# Side-chain swaps in a nanobody against ribosome-binding factor A

The starting design is a 116-residue nanobody modelled against bacterial ribosome-binding factor A, which it meets with its framework and all three CDR loops. All structures and binding effects described here are computed, and none has been measured.

Target sequence: MTTHARPERVGQEIQAAIGALLTRGELRDPRIGFITITGVKVSPDLRVAKVFYSMLGTDQEKADTQKGLDAAKGFVRREVTSAVNLRVSPEIFFAFDASVGEGDKIDRLLREVRGKEGW

Starting nanobody: EVQLVESGGGLVQPGRSLTLSCAASGFTVSEALMGWYRQAPGKQRELVAAIQGDFTRYADSVKGRFTISRDNAKNSIYLQMNSLRPEDTALYYCAAQIYGVNKIYWGQGTQVTVSS

Modelled complex:
Amino acid sequence: MTTHARPERVGQEIQAAIGALLTRGELRDPRIGFITITGVKVSPDLRVAKVFYSMLGTDQEKADTQKGLDAAKGFVRREVTSAVNLRVSPEIFFAFDASVGEGDKIDRLLREVRGKEGW
Amino acid sequence: EVQLVESGGGLVQPGRSLTLSCAASGFTVSEALMGWYRQAPGKQRELVAAIQGDFTRYADSVKGRFTISRDNAKNSIYLQMNSLRPEDTALYYCAAQIYGVNKIYWGQGTQVTVSS
């Protein structure tokens, strides 16, 4: 039985689209620091996309980045829908991926286990 | 192979200026989000300045004193640091996020020490 459904493939395409937005400077909120997208999980009905990110920085920079990403989610939703050619525009939510530890193998292993939860 | 090599750090007196350089190889700096971070002992690494396309950004603590710039011909970025203060003492890192690559690249760092 295949578990490789449409949502996983859509998530990969969304991740690429958001990556392009970041590297082209399309997210212009000064609160957003250097981030990497660690994964995108899309609901089975394709109406919600959770975008996980990681970053290095102070606690304040992390808090500011979350605020900037939340403020940008409407713009991101529109750009992703267009870039991925989606019929239904998913709601975008950004979540910090605390499981991606700085050089910690144990944290990486736990992230892999948790990354299989839900959806 | 992507490499970032910082240079230009040193010991300077308060109120003086210093220019840091970061030479990039393996990618084109104009096609990346580039920036400078710094980390003092016992503190978190913090953003100092970033440049992406026509946008620049600065930490509040350096705004008006530091200027980030890019030289595409030399495939490098710079940090002009004016009016240096003891609290600017840190290891300064160059960082890059390259278009299409979901990874942040870091240099080894160059030390800046501001002391009488």

Numbering is sequential along each chain and follows no antibody scheme. The interface centres on the target's loop residue Phe34, which is surrounded by binder Leu33, Tyr37, Leu47, Ala50, Ala95 and Ile104. Binder Gln52 and Tyr99 meet the target helix around Thr23, while binder Asn102 lies along the target strand at Thr36 and Ile37. The framework reaches the target's Leu56 to Glu61 stretch, where binder Glu46 sits near the like-charged Glu61.

Each variant is compared with its parent, the best design so far.

## 1. Leu33 to Lys and Gly100 to Ala

Swapping Leu33 to Lys in CDR1 and Gly100 to Ala in CDR3 gives a variant predicted to bind more tightly. Lysine keeps the packing against target Phe34 and adds a hydrogen bond to the backbone of target Gly33, as suits a hydrocarbon stem with a polar tip. Position 100 only grazes target Thr23 either way. Both swaps are carried forward.

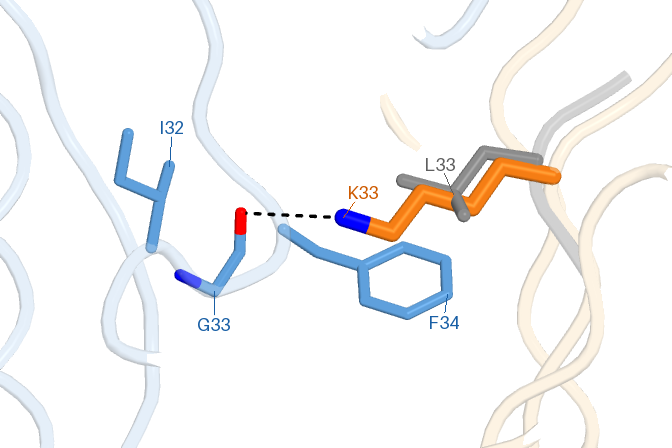
Leu33 to Lys, with the old side chain gray, the new one orange, and target Ile32, Gly33 and Phe34 blue. In every panel, a dashed line is a polar contact in that particular model; the text follows the consensus of the predictions, so the two can differ.

## 2. Asn102 to Thr and Ile104 to Phe

With Asn102 to Thr and Ile104 to Phe, both in CDR3, the nanobody is predicted to bind much more weakly. In the parent, Asn102 hydrogen-bonds to the backbone of target Ile37, and Ile104 rests against target Phe34 and Thr36. The variant cannot be placed reliably, so a lost bond and a crowding ring are only possible causes.

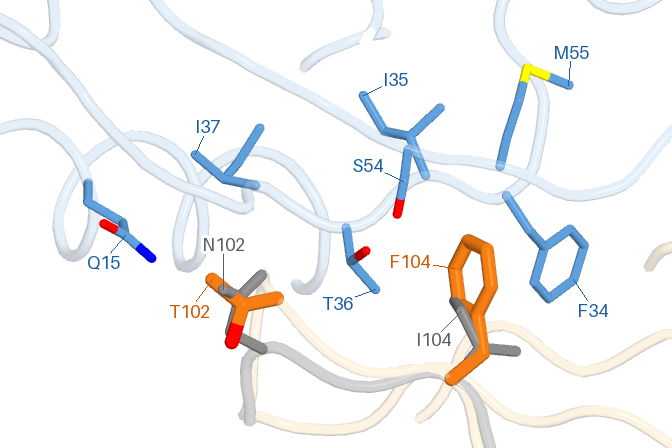
Asn102 to Thr and Ile104 to Phe, laid onto the parent's pose near target Phe34, Thr36 and Ile37.

## 3. Gln52 to Phe and Tyr99 to Phe

This variant pairs Gln52 to Phe in CDR2 with Tyr99 to Phe in CDR3 and is predicted to bind more weakly. Position 52 trades hydrogen bonds to the target backbone at Leu22 and Thr23 for contact with target Gly25. Phe99 stays against target Thr23 and Arg24, bonding to Thr23 through its own backbone. Elsewhere, binder Arg57 gains a salt bridge with target Asp64, and binder Gln44 loses a hydrogen bond to target Asp59. This comparison cannot apportion the loss.

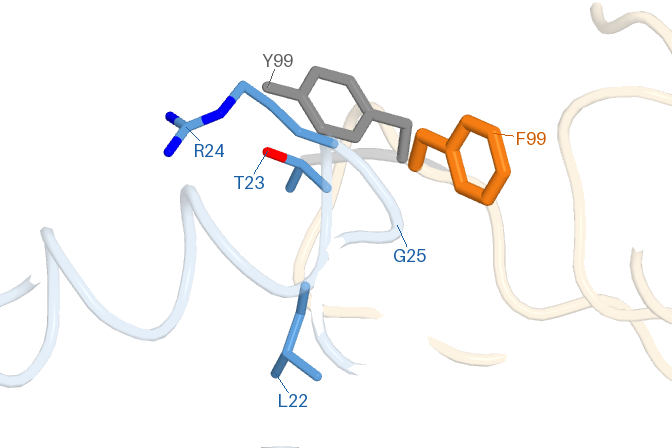
Tyr99 to Phe near target Thr23 and Arg24, with the parent laid onto the new pose.

## 4. Phe55 to Gly and Gln97 to Leu

Changing Phe55 to Gly in CDR2 and Gln97 to Leu in CDR3 leads to tighter predicted binding. Position 55 has no lasting target contact in either form. Leu97 gives up glutamine's hydrogen bond to the backbone of target Ile35 but still meets target Phe34, whose ring may prefer a nonpolar neighbour. Binder Tyr99 also exchanges target Arg24 for Leu22. Neither swap can be credited alone, and both enter the parent.

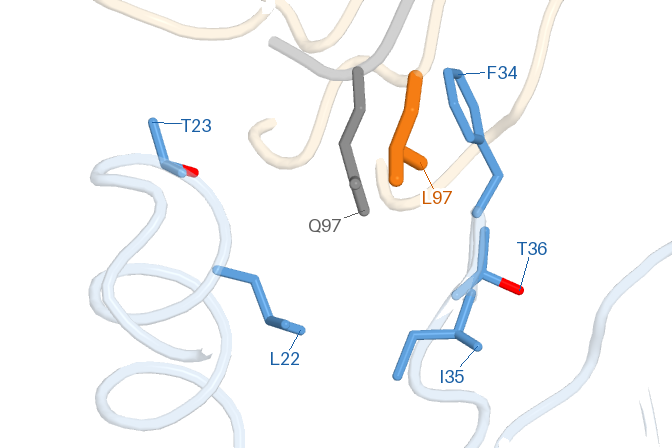
Gln97 to Leu beside target Phe34, Ile35 and Thr36.

## 5. Ala50 to Trp and Lys103 to Asp

Ala50 to Trp in CDR2, together with Lys103 to Asp in CDR3, leaves predicted binding about the same. Tryptophan retains contact with target Phe34 and reaches target Pro30, while position 103 still only brushes target Thr36. Binder Arg57 gains a salt bridge with target Asp64. The added contacts bring no evident net benefit, and the parent stays.

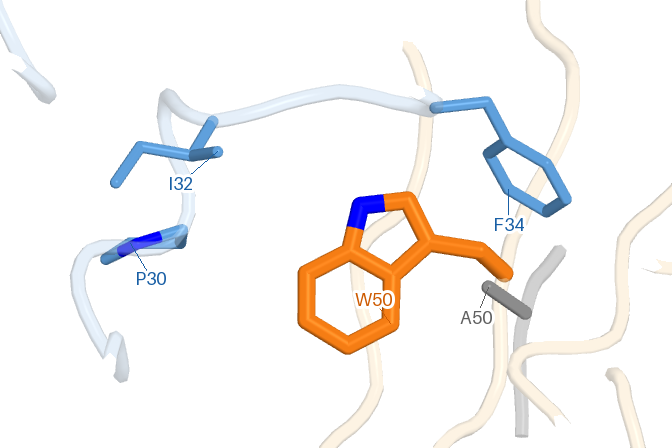
Ala50 to Trp with target Pro30, Ile32 and Phe34.

## 6. Leu97 to Lys

After the single swap of Leu97 to Lys, the design is predicted to bind far more weakly. No dependable pose emerges. Leucine lies against target Phe34, so the likely cost is that of burying a charge in nonpolar surroundings.

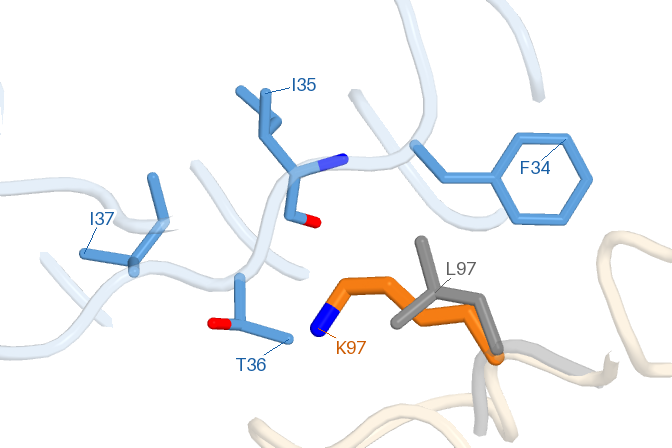
Leu97 to Lys, laid onto the parent's pose beside target Phe34 and Ile35.

## 7. Ala50 to Leu and Ala95 to Tyr

Combining Ala50 to Leu with Ala95 to Tyr in CDR3 weakens predicted binding greatly, and the placement becomes uncertain. The parent's Ala50 contacts target Phe34, while Ala95 just reaches it. Since position 50 accommodates tryptophan in variant 5, crowding by Tyr95 is the likelier explanation.

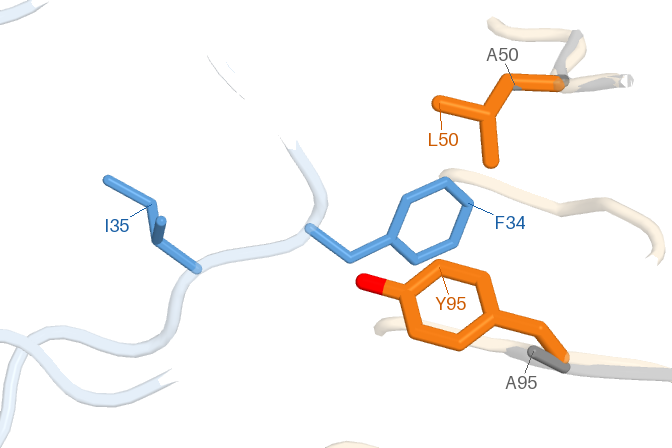
Ala50 to Leu and Ala95 to Tyr, overlaid on the parent's pose with target Phe34 and Ile35.

## 8. Lys33 to Met and Gly35 to Glu

The CDR1 variant carrying Lys33 to Met and Gly35 to Glu is predicted to bind much more weakly. Its modelled complex is unreliable, but chemistry suggests two problems. Methionine cannot donate lysine's hydrogen bond to target Gly33, and glutamate adds bulk and charge where glycine skims target Phe34.

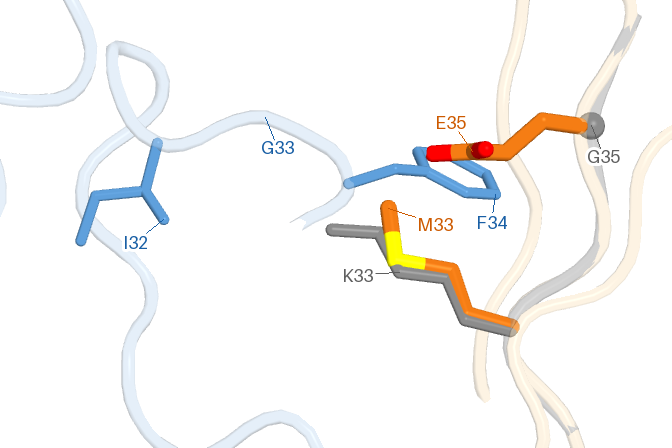
Lys33 to Met and Gly35 to Glu, laid onto the parent's pose near target Gly33 and Phe34.

## 9. Lys33 to His

Swapping Lys33 to His sharply weakens predicted binding and leaves the pose in doubt. A short, rigid ring may fit poorly where flexible lysine runs along target Phe34 to the backbone of target Gly33.

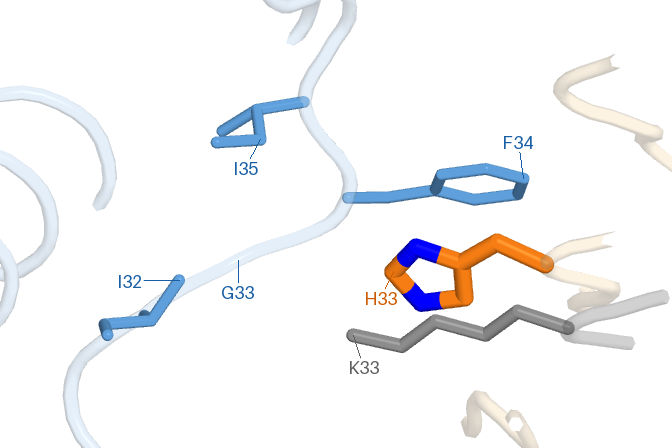
Lys33 to His beside target Ile32, Gly33 and Phe34.

## 10. Met34 to Trp

With Met34 to Trp in CDR1, the variant is predicted to bind more weakly. Both residues make only marginal contact with target Phe34, so the contacts do not explain the loss. This position usually faces a nanobody's core, which tryptophan might disturb.

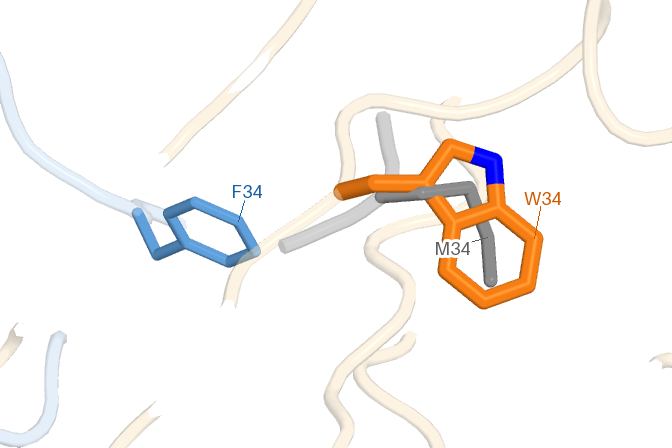
Binder Met34 to Trp near target Phe34.

## 11. Gly35 to Thr and Leu97 to Arg

Gly35 to Thr and Leu97 to Arg together yield a design predicted to bind far more weakly, with no trustworthy placement. Both positions border target Phe34 in the parent, glycine only lightly. Arginine may repeat the charge problem suspected for Lys97, and threonine may lack room.

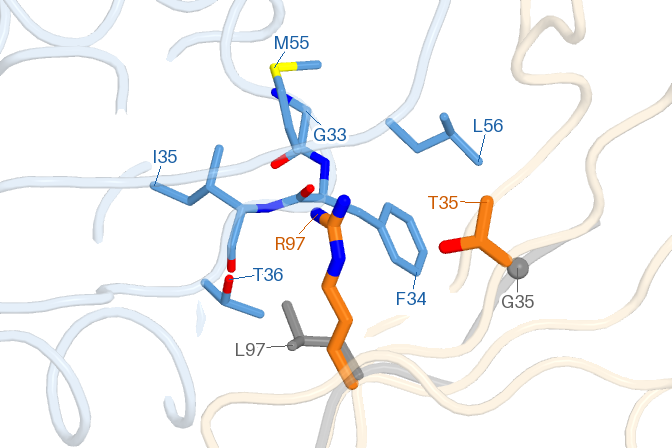
Gly35 to Thr and Leu97 to Arg, overlaid on the parent's pose around target Phe34 and Ile35.

## 12. Ala95 to Arg and Tyr99 to Asn

For Ala95 to Arg with Tyr99 to Asn, the prediction is much weaker binding and an unresolved pose. Arginine would bring a large charged group close to target Phe34, while asparagine would offer less surface than tyrosine to target Leu22 and Thr23. Either could be responsible.

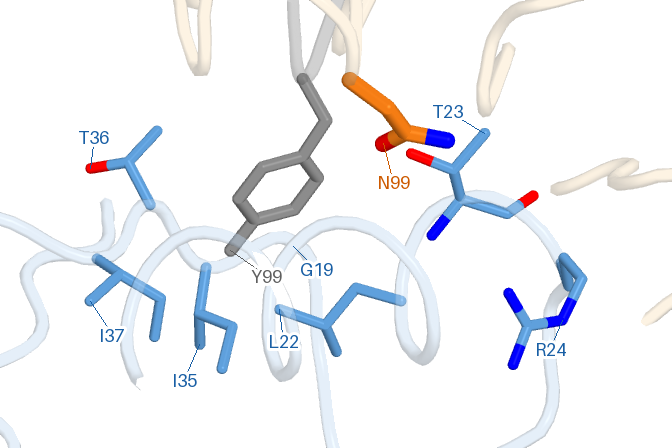
Tyr99 to Asn, laid onto the parent's pose near target Leu22 and Thr23.

## 13. Lys33 to Leu

Returning Lys33 to Leu produces a variant predicted to bind more weakly. Packing against target Phe34 survives, but the hydrogen bond to the backbone of target Gly33 disappears. This isolates one swap from variant 1 and suggests that lysine's advantage lies in its polar tip.

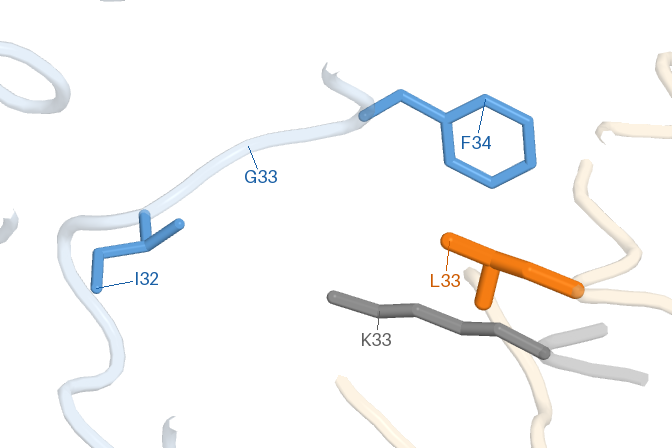
Lys33 to Leu with target Ile32, Gly33 and Phe34.

## 14. Leu97 to Ile and Tyr99 to His

When Leu97 to Ile accompanies Tyr99 to His, predicted binding weakens. Ile97 touches target Ile35 in addition to Phe34, and His99 keeps tyrosine's contacts with target Leu22 and Thr23. Binder Gln52 and Ala95 also gain packing against target Gly25 and Phe34, respectively. The contacts alone do not account for the decline.

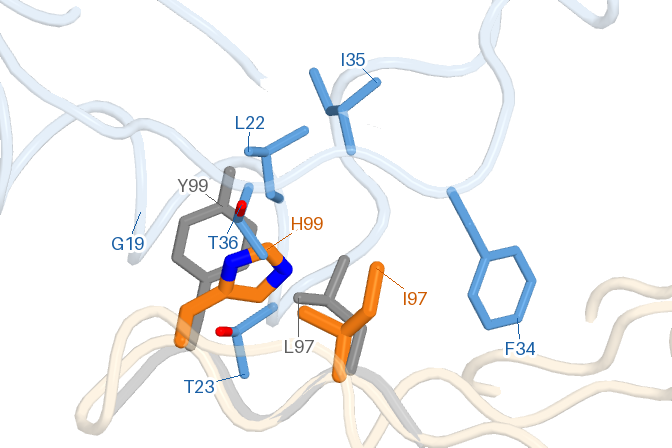
Leu97 to Ile and Tyr99 to His near target Leu22, Thr23 and Phe34, with the parent laid onto the new pose.

## 15. Asn102 to Thr

Carrying only Asn102 to Thr, the nanobody is predicted to bind more weakly. The hydrogen bond to the backbone of target Ile37 is lost, and threonine scarcely reaches target Thr36. Binder Arg45 and Tyr99 also lose their packing against target Leu56 and Leu22, respectively. Asparagine's longer amide side chain probably anchors CDR3 to the strand.

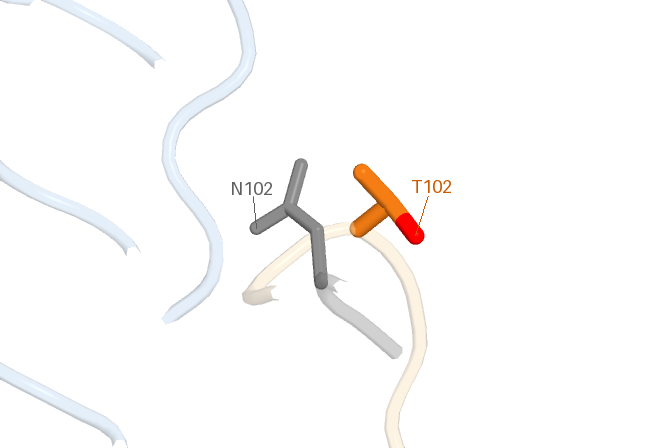
Asn102 to Thr, with the parent laid onto the new pose and no target residue close enough to draw.

## 16. Gln52 to Phe

Gln52 to Phe, made alone, is predicted to tighten binding and is carried forward. Hydrogen bonds to the target backbone at Leu22 and Thr23 give way to packing against target Gly25, and binder Asn102 gains packing against target Ile37. Glycine leaves its backbone exposed, which may suit a flat ring. The loss in variant 3 may therefore reflect Tyr99 to Phe, although the parents differ.

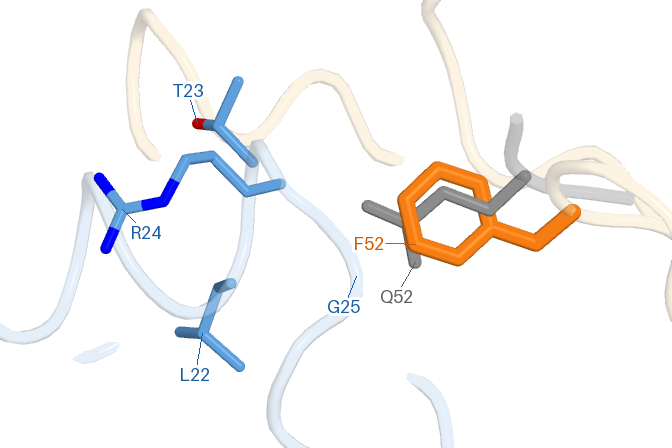
Gln52 to Phe beside target Leu22, Thr23 and Gly25.

## 17. Tyr99 to Phe and Asn102 to His

The variant with Tyr99 to Phe and Asn102 to His is predicted to bind much more weakly and cannot be positioned with confidence. It removes the hydroxyl from the ring lying against target Leu22 and Thr23, and replaces the amide that bonds to target Ile37. Earlier variants make both swaps plausible contributors.

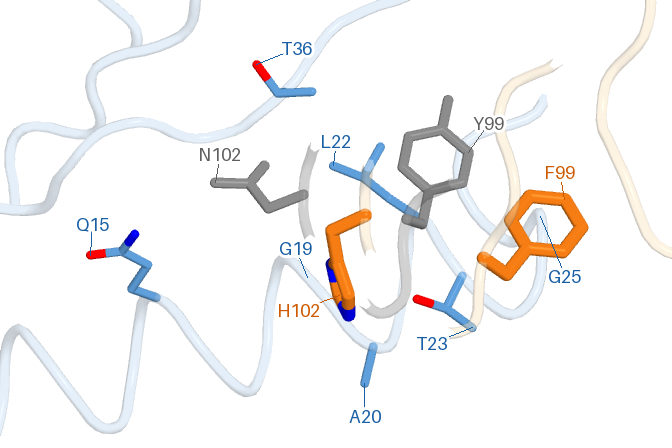
Tyr99 to Phe and Asn102 to His near target Leu22, Thr23 and Thr36.

## 18. Arg57 to Asn

With Arg57 to Asn in CDR2, the design is predicted to bind more tightly, and the swap is kept. Both side chains hydrogen-bond to the backbone of target Pro30, and binder Leu47 now packs against target Phe34. The shorter asparagine may make that bond while sacrificing less flexibility.

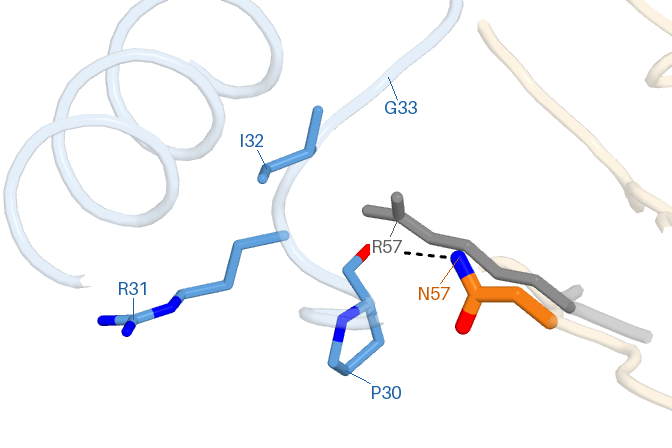
Arg57 to Asn beside target Pro30, Arg31 and Ile32.

## The resulting design and what the target favours

Variant 18 is the best design overall. It has a confidently modelled interface and is predicted to bind far more tightly than the start. It carries Leu33 to Lys, Gln52 to Phe, Phe55 to Gly, Arg57 to Asn, Gln97 to Leu and Gly100 to Ala.

Final nanobody: EVQLVESGGGLVQPGRSLTLSCAASGFTVSEAKMGWYRQAPGKQRELVAAIFGDGTNYADSVKGRFTISRDNAKNSIYLQMNSLRPEDTALYYCAALIYAVNKIYWGQGTQVTVSS

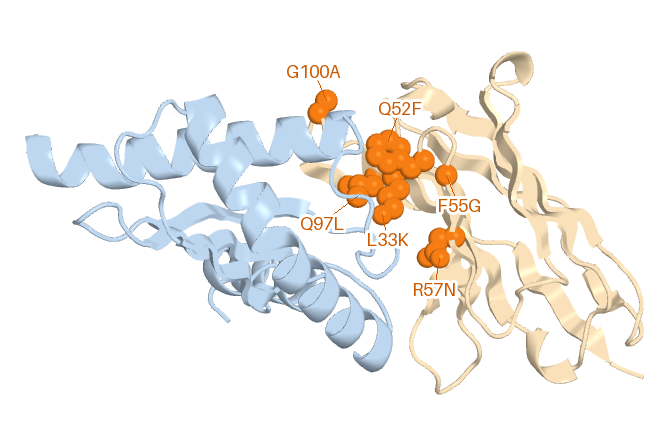
The final complex, with the target pale blue, the binder pale orange and side chains that differ from the start as orange spheres.

The predictions favour a largely nonpolar pocket for target Phe34, formed by binder Tyr37, Leu47, Ala50, Leu97, Ile104 and the stem of Lys33. Around it, they favour side chains that hydrogen-bond to the target backbone: Lys33 with target Ile32 and Gly33, Asn57 with target Pro30, and Asn102 with target Ile37. Near the helix they favour aromatic rings, with Phe52 against target Gly25 and Tyr99 against target Leu22 and Thr23. Framework Gln44, Arg45 and Trp106 contact the target between Leu56 and Asp59, although no swap tests them.

The predictions argue against positive charge at binder position 97, histidine or leucine at 33, tryptophan at 34 and threonine at 102. They also favour keeping binder Gly35 and Ala95 small and Tyr99 unchanged, though that evidence comes only from paired swaps.